# An antibody against a Virgisporangium flavin reductase, substitution by substitution

An arginine, set between prolines in a loop near the start of the chain, presents a long, positively charged side chain to any approaching binder. It belongs to the target, a flavin reductase from Virgisporangium (possibly just one domain of it), and the binder is an antibody Fv. Nothing here is measured in a lab: the structures are modelled, and each effect is called from how the predicted interface is rated.

Target: MPEQAPPEHTPRRPDWICRDCQEPWPCPTRQAMLLDERRDQPVAVVLYLAGCYQEASTQLTDLGPDAVYDRMFGWLGARSK

Starting design: VH: EVQLVESGGGLVQPGGSLRLSCAASGFTFSSYQMHWVRQAPGKGLEWVASILANVDYTSYADSVKGRFTISADTSKNTAYLQMNSLRAEDTAVYYCARESKERDPRTRIILIKMDYWGQGTLVTVSS VL: DIQMTQSPSSLSASVGDRVTITCRASQSIFLSLAWYQQKPGKAPKLLIYSASYLQSGVPSRFSGSRSGTDFTLTISSLQPEDFATYYCQQLYDDPVTFGQGTKVEIK

Predicted structure:
Amino acid sequence: MPEQAPPEHTPRRPDWICRDCQEPWPCPTRQAMLLDERRDQPVAVVLYLAGCYQEASTQLTDLGPDAVYDRMFGWLGARSK
Amino acid sequence: EVQLVESGGGLVQPGGSLRLSCAASGFTFSSYQMHWVRQAPGKGLEWVASILANVDYTSYADSVKGRFTISADTSKNTAYLQMNSLRAEDTAVYYCARESKERDPRTRIILIKMDYWGQGTLVTVSS
Amino acid sequence: DIQMTQSPSSLSASVGDRVTITCRASQSIFLSLAWYQQKPGKAPKLLIYSASYLQSGVPSRFSGSRSGTDFTLTISSLQPEDFATYYCQQLYDDPVTFGQGTKVEIK
């Protein structure tokens, strides 16, 4: 049995810092994972990120709602940025 | 100068209640996650609860859930720990501590630390 | 819950000795590990954060390192004022947890 699962790159609350790389969440690794999952489950990914947006908006109050929205969804179009 | 001063400790019987205060100065405490950490006599450190007062974020150790409530009064720059249904195992020195963050300019990694601690207040639960 | 296992539980050393304290996490915690010094009757004092970053005002004889889930605090040349108990702490996930402590006694 494996002793250690692969890092899941989940967000720490309430600061939404990635636990496994300490970059702002979603981190680049998590974005790649979600883009891969979106190929087969596009609605599930969007609903998951909508839940994250709702929670993060209550915790990242120093950002405006447009900035939180862009953080949660702005990378879904293309990874050419 | 950053300072944290705990107060409100004392002797209380099992089943009783106490409210601890953590008065902060030298910074706007509501912008920082604040922690309560306790230490039983002769024992190690145990995290109890956290609050980020700017938002409705609180978190509790399993050992105190349902009995302790962390809160804040931002106008007094003070965090509180309401302790109800106290037990002998709650006997400890209670510290408050500030969590802060800094960004490493080279790597852009966000570094997390508990950089300032109060001197603690003693709670004794004894019949 | 993430268990932090410190070793040794106590040690005796002479002034000038190199002292090493180890902390093992029960799972990956990335870099989210801090080291504290505590003297009797005093609050813990932060020494090292994020595994290897030295807190401002802490002497450079203190250092921290990481190998996987094993973390090490090193005192390169022990001084009389370093007699204390040392704790590691993880900040990776709730509940925040501490090691059991290592008491360093001067011979």

Binder residues carry H: for the heavy chain or L: for the light, while target residues have no prefix. Numbering is sequential along each chain and follows no antibody scheme. Each variant is built on, and compared with, the best design so far.

## H:Glu99 to Trp, H:Ile112 to Leu

This pair is predicted to diminish binding sharply. In CDR-H3, H:Glu99 forms a salt bridge with Arg12, and H:Ile112 packs against the same arginine. The variant has no reliable pose. Replacing the acid with a bulky neutral ring is a plausible cause, though the leucine may contribute.

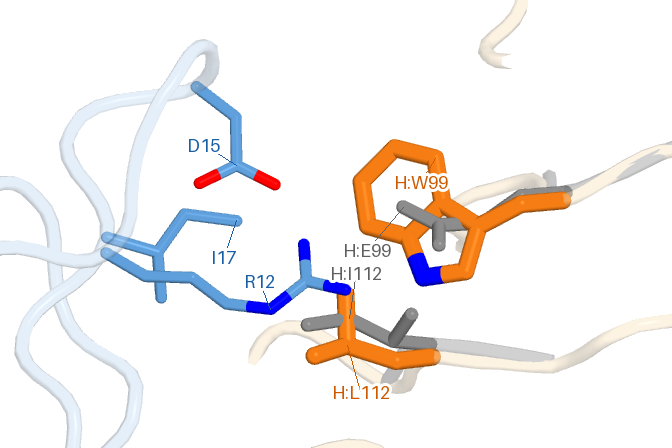
H:Glu99 to Trp and H:Ile112 to Leu, laid onto the earlier pose by Arg12, Asp15 and Ile17, with old side chains gray, new ones orange and target residues blue. Throughout, dashed lines are the polar contacts of just the one model drawn; the text counts only contacts that most of the models share.

## L:Ser28 to Tyr, L:Phe30 to Arg

Computed binding goes down steeply. In CDR-L1, L:Ser28 only grazes Gln4, but L:Phe30 lies against Asp20, Cys21 and Gln22. No trustworthy pose emerges, perhaps because a flexible, charged arginine cannot replace that flat ring.

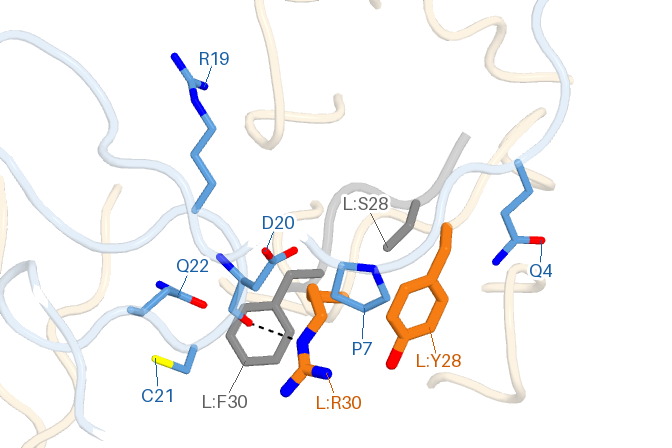
L:Ser28 to Tyr and L:Phe30 to Arg, with Gln4 and the Arg19 to Gln22 stretch.

## H:Val55 to Thr

This substitution is computed to be favorable and is carried forward. The CDR-H2 valine packs on Thr58, Gln59 and Thr61, which threonine only brushes. Elsewhere, H:Lys101 loses both its Asp15 salt bridge and its unfavorable closeness to Arg12. A hydroxyl may suit this polar patch, but the contacts give no clear explanation.

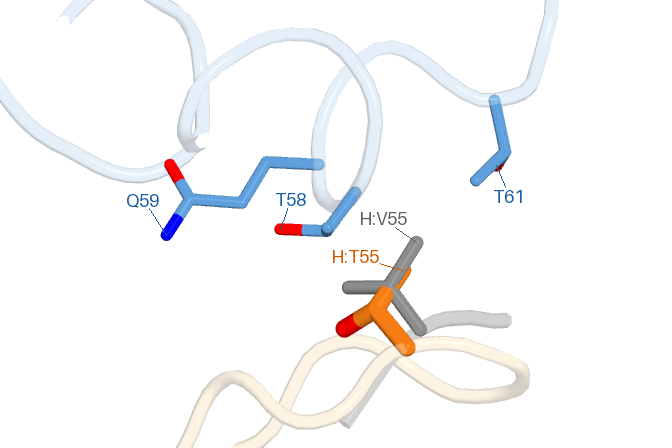
H:Val55 to Thr beside Thr58, Gln59 and Thr61.

## H:Glu99 to Gln, H:Leu111 to Glu

The result is a large predicted loss, with no dependable pose. Glutamine keeps the shape of H:Glu99 but lacks its charge, suggesting that the Arg12 salt bridge matters. However, H:Leu111, which skims Gln22, becomes charged at the same time.

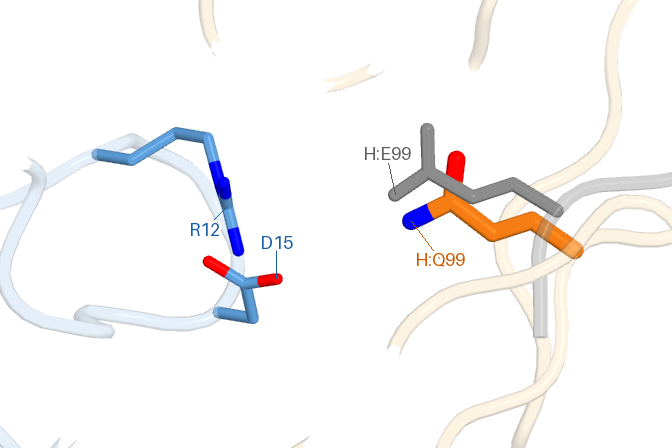
H:Glu99 to Gln near Arg12 and Asp15.

## H:Leu52 to Lys, H:Ile109 to Arg, L:Asp94 to Glu

Together these are predicted to boost binding, and all are kept. H:Lys52 preserves leucine's packing on Pro14 while adding a salt bridge to Asp15 and a hydrogen bond to the Gln59 backbone. H:Arg109 likewise still packs on Gln22 and now hydrogen-bonds to it. Neither acid at L:94 makes steady contact.

H:Lys101 regains its Asp15 bridge, while L:Phe30 and H:Ile110 give up some contact around Gln22. Long side chains that pack with their stems and bond with their tips may explain the gain, but no substitution is isolated.

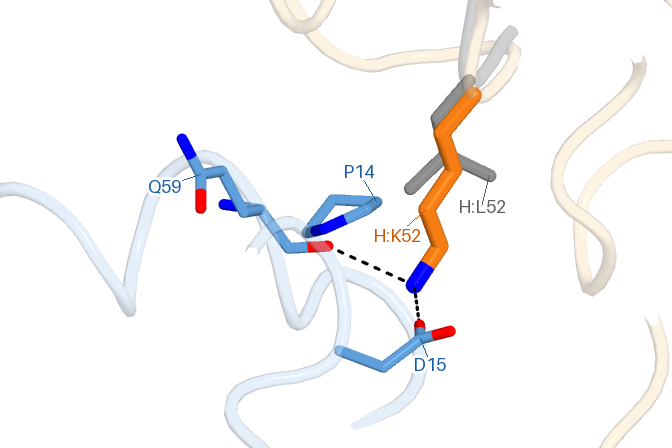
H:Leu52 to Lys with Pro14, Asp15 and Gln59.

## H:Arg108 to Pro, H:Ile110 to Tyr

Computed binding is essentially unchanged, so neither is adopted. Proline packs on Glu23 as arginine does. Tyrosine preserves isoleucine's packing on Ile17 and Pro24 and its backbone hydrogen bond with Gln22, a bond that needs no particular side chain. The H:Arg109 hydrogen bond and H:Ile112 packing on Ile17 disappear without evident net cost.

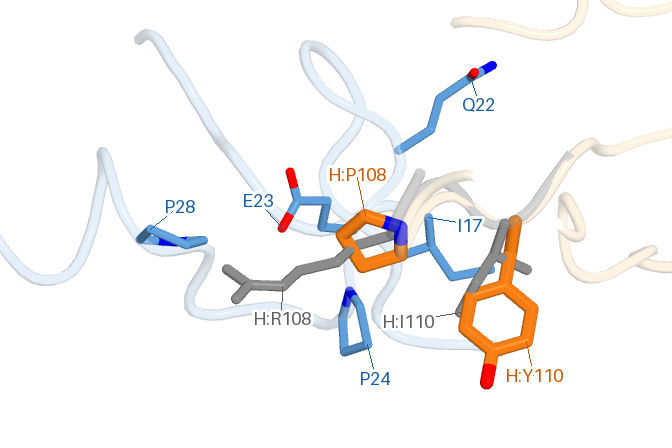
H:Arg108 to Pro and H:Ile110 to Tyr among Ile17, Gln22, Glu23, Pro24 and Pro28.

## H:Tyr57 to Asp, L:Tyr92 to Glu

The combination is computed to be strongly unfavorable. H:Tyr57 rests on Arg13 and Pro14, while L:Tyr92 packs on Arg19 and hydrogen-bonds to Asp20. The variant cannot be placed with confidence. Both rings are gone, and the new glutamate may also repel Asp20.

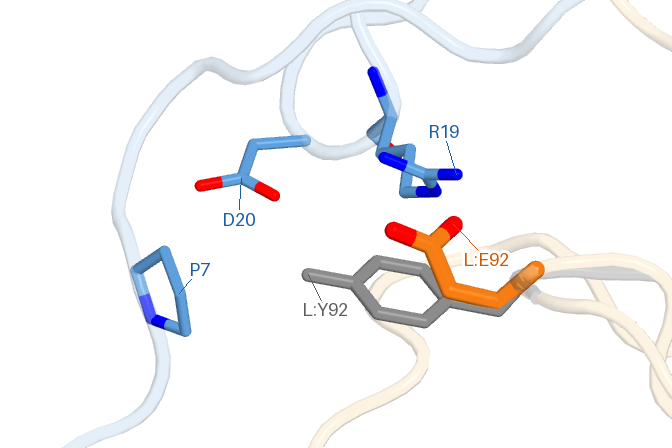
L:Tyr92 to Glu, laid onto the earlier pose near Pro7, Arg19 and Asp20.

## H:Asp56 to Thr, L:Phe30 to Trp, L:Tyr92 to Gln

These bring a predicted loss. H:56 still just grazes Thr58, and tryptophan still packs on Asp20. L:Gln92 keeps tyrosine's contacts with Arg19 but drops the hydrogen bond to Asp20, and H:Arg109 loses its bond to Gln22. The missing bonds may account for the decline.

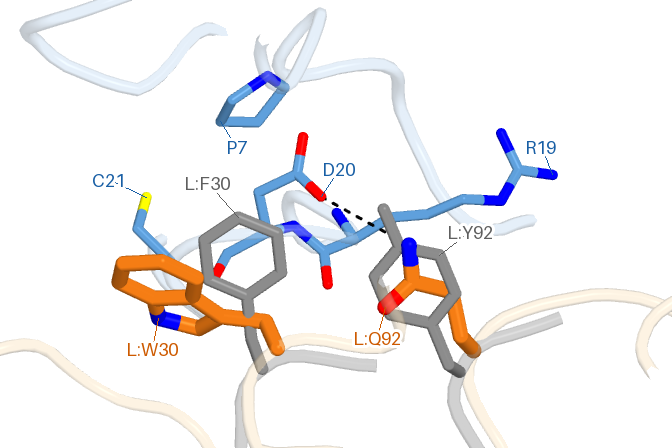
L:Tyr92 to Gln and L:Phe30 to Trp near Arg19, Asp20 and Cys21.

## L:Leu91 to Tyr

Predicted binding holds level, and leucine stays. This CDR-L3 position hydrogen-bonds to Arg12 through its backbone, which tyrosine does equally well. A new bond from L:Ser50 to Gln22 brings no evident benefit.

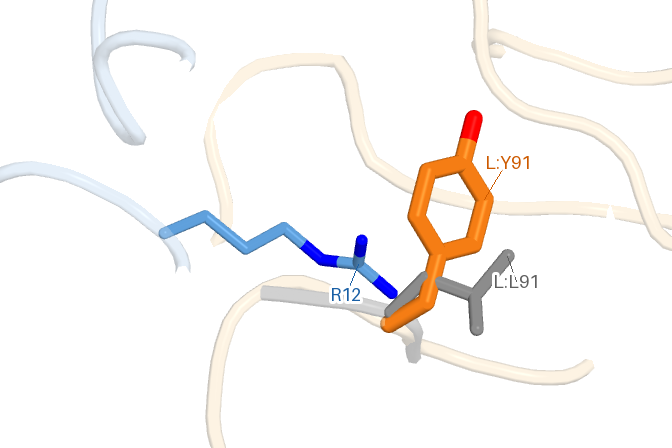
L:Leu91 to Tyr beside Arg12.

## H:Gln33 to Lys, H:Arg108 to Phe

Computed binding goes down. In CDR-H1, lysine retains glutamine's packing on Pro14 and bonds to the Arg13 backbone, but places positive charge near Arg12. Phenylalanine loses arginine's contact with Glu23. Despite some new contacts elsewhere, hydrogen bonds to Gln22 and Gln59 also vanish, so repulsion is only one candidate cause.

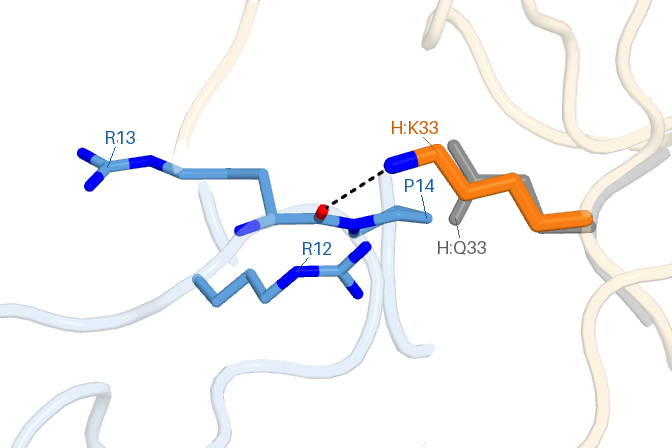
H:Gln33 to Lys with Arg12, Arg13 and Pro14.

## L:Ser32 to Gln, L:Ser50 to Gly, L:Leu91 to Ile

This set is predicted to diminish binding greatly. L:Gln32 packs on Gln22 where serine hydrogen-bonds, and L:Gly50 loses a faint contact there. L:Ile91 keeps the backbone bond to Arg12. Links to Asp15, Asp20 and Gln22 break elsewhere, hinting that the longer glutamine disturbs a close fit.

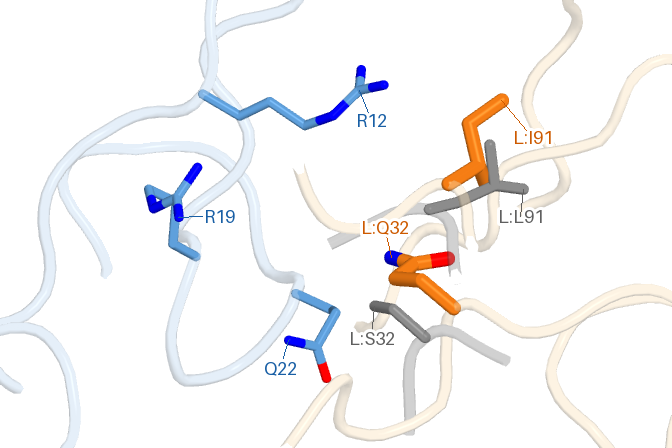
L:Ser32 to Gln and L:Leu91 to Ile with Arg12, Arg19 and Gln22.

## H:Tyr57 to Pro

On its own, this gives a large predicted loss. Proline touches Gln59 but abandons Arg13 and Pro14, and extra light-chain packing around Asp20 to Gln22 does not compensate. Since the variant with aspartate here also fares badly, the aromatic ring probably matters, although proline may distort CDR-H2 too.

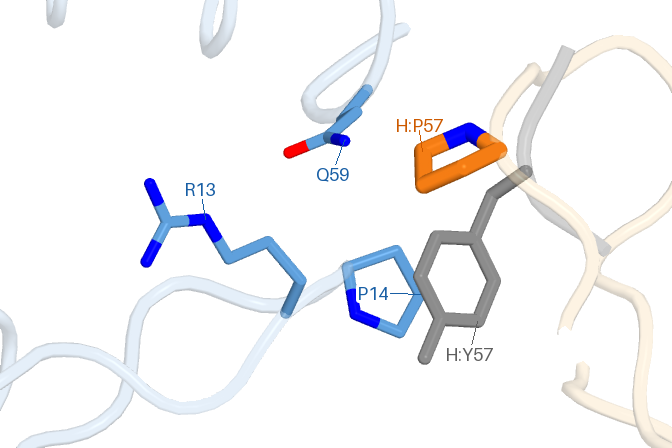
H:Tyr57 to Pro with Arg13, Pro14 and Gln59.

## H:Ser31 to Ile, H:Asn54 to Asp

The pair is computed to be neutral and is set aside. Isoleucine forfeits serine's hydrogen bond to Asp62, while aspartate turns a light touch on Thr61 into packing and a hydrogen bond. H:Lys52 switches from Asp15 and Gln59 to Thr61, and H:Lys101 also loses its Asp15 bridge. Gains and losses appear to cancel.

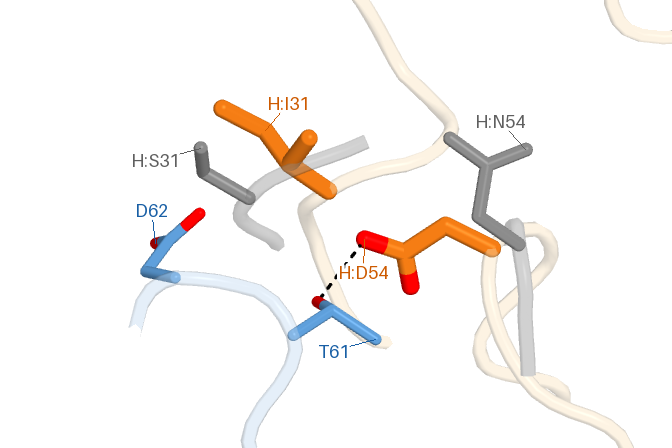
H:Ser31 to Ile and H:Asn54 to Asp near Thr61 and Asp62.

## H:Arg109 to Gln, L:Ser50 to Ala, L:Leu91 to Glu

This variant is computed to be unfavorable. H:Gln109 still packs on Gln22 but redirects its hydrogen bond to the Cys21 backbone, and L:Ala50 loses serine's slight contact with Gln22. L:Glu91 adds a salt bridge to Arg12, a reminder that a new charge pair does not guarantee a better design.

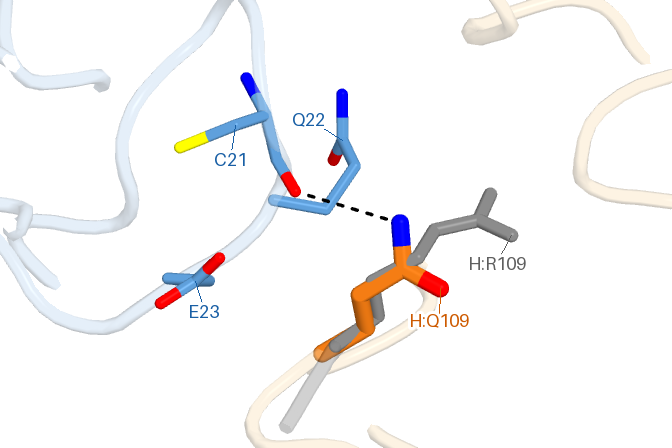
H:Arg109 to Gln beside Cys21, Gln22 and Glu23.

## H:Glu99 to Tyr, L:Ser50 to Phe, L:Asp93 to Arg

Predicted binding falls far, and the antibody adopts a different pose. The salt bridges from H:Glu99 to Arg12 and L:Asp93 to Arg19 are gone. L:Arg93 pairs with Glu8 and Asp20 instead, while the new rings make only glancing contacts. The two acids likely help fix the original orientation.

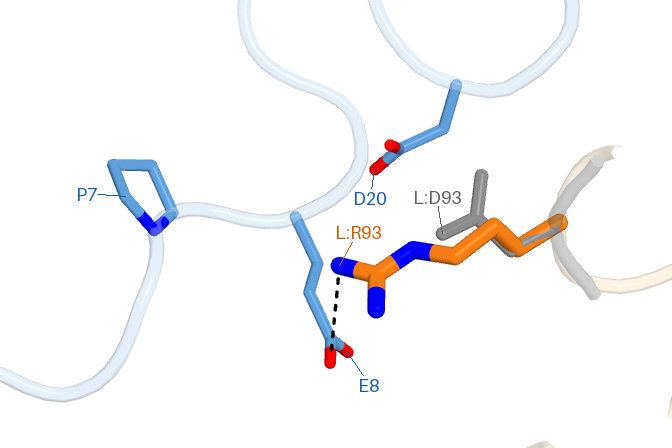
L:Asp93 to Arg near Pro7, Glu8 and Asp20, with the old binder laid onto the new pose.

## H:Arg108 to Thr, L:Ser32 to Gly, L:Leu91 to Lys

A steep predicted loss follows. Threonine hydrogen-bonds to Glu23 where arginine packs, but L:Gly32 cannot make serine's bond to Gln22, and H:Arg109 loses its own. L:Lys91 gives up the backbone bond to Arg12 and brings like charge close to it. The light-chain substitutions seem the likelier causes.

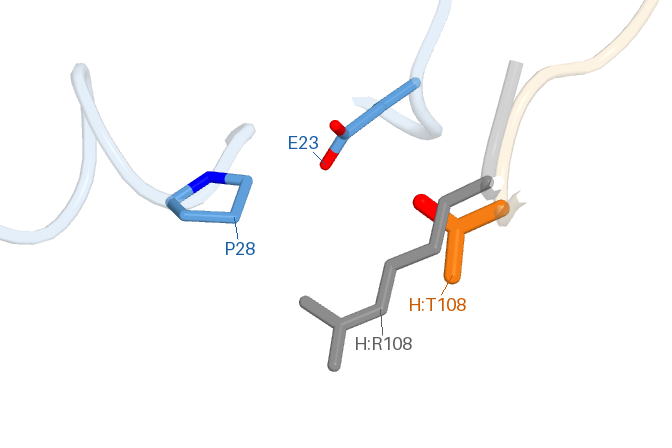
H:Arg108 to Thr near Glu23 and Pro28.

## L:Pro95 to Lys, L:Val96 to Ser

Computed binding goes up, and both are kept. Neither position steadily contacts the target, before or after. L:Phe30 regains packing on Cys21 and Gln22, and L:Tyr92 packs on Asp20 while losing its backbone bond to Arg19. The effect is presumably indirect, perhaps a resettling of CDR-L3 without its proline.

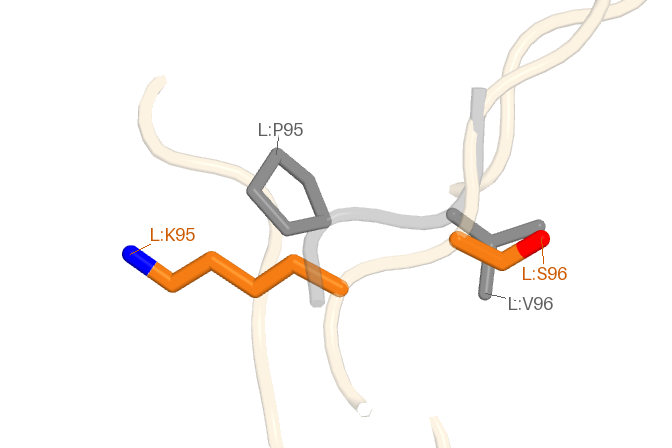
L:Pro95 to Lys and L:Val96 to Ser, with no target residue near enough to draw.

## What this target wants from a binder

The best design overall carries H:Lys52, H:Thr55, H:Arg109, L:Glu94, L:Lys95 and L:Ser96. Its modelled interface is confident, and its predicted binding is far above the starting design's.

Final design: VH: EVQLVESGGGLVQPGGSLRLSCAASGFTFSSYQMHWVRQAPGKGLEWVASIKANTDYTSYADSVKGRFTISADTSKNTAYLQMNSLRAEDTAVYYCARESKERDPRTRRILIKMDYWGQGTLVTVSS VL: DIQMTQSPSSLSASVGDRVTITCRASQSIFLSLAWYQQKPGKAPKLLIYSASYLQSGVPSRFSGSRSGTDFTLTISSLQPEDFATYYCQQLYDEKSTFGQGTKVEIK

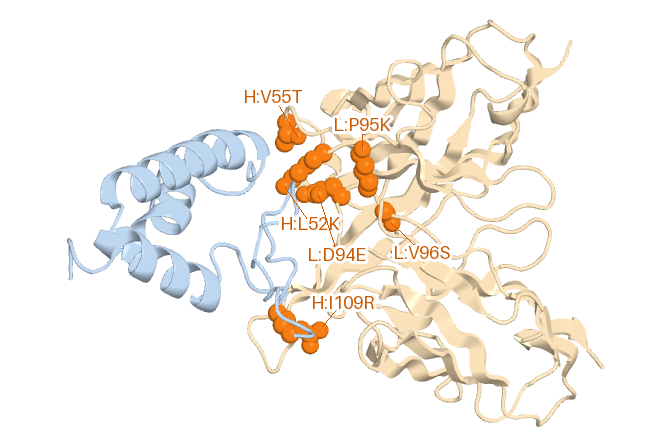
The whole final complex, with the target pale blue, the binder pale orange and the substituted side chains as orange spheres.

The predictions favor acids facing the target's arginines: H:Glu99 at Arg12 and L:Asp93 at Arg19, the latter joined by L:Glu94 in the final model. They favor lysines at H:52 and H:101 by Asp15, and aromatic rings at H:57 over Arg13 and Pro14 and at L:30 and L:92 around Asp20. Gln22 appears to suit hydrogen-bonding partners, a small serine at L:32 and a long arginine at H:109, with H:Ile110 packing nearby on Ile17 and Pro24. Threonine is preferred to valine at H:55, and tyrosine is tolerated at L:91 and H:110.

The predictions argue against removing the H:99 charge, replacing those rings with nonaromatic residues, changing L:Ser32, or placing lysine near Arg12 at H:33 or L:91. Of these warnings, only the one for H:Tyr57 rests on a single substitution, and the others are inferred from combinations.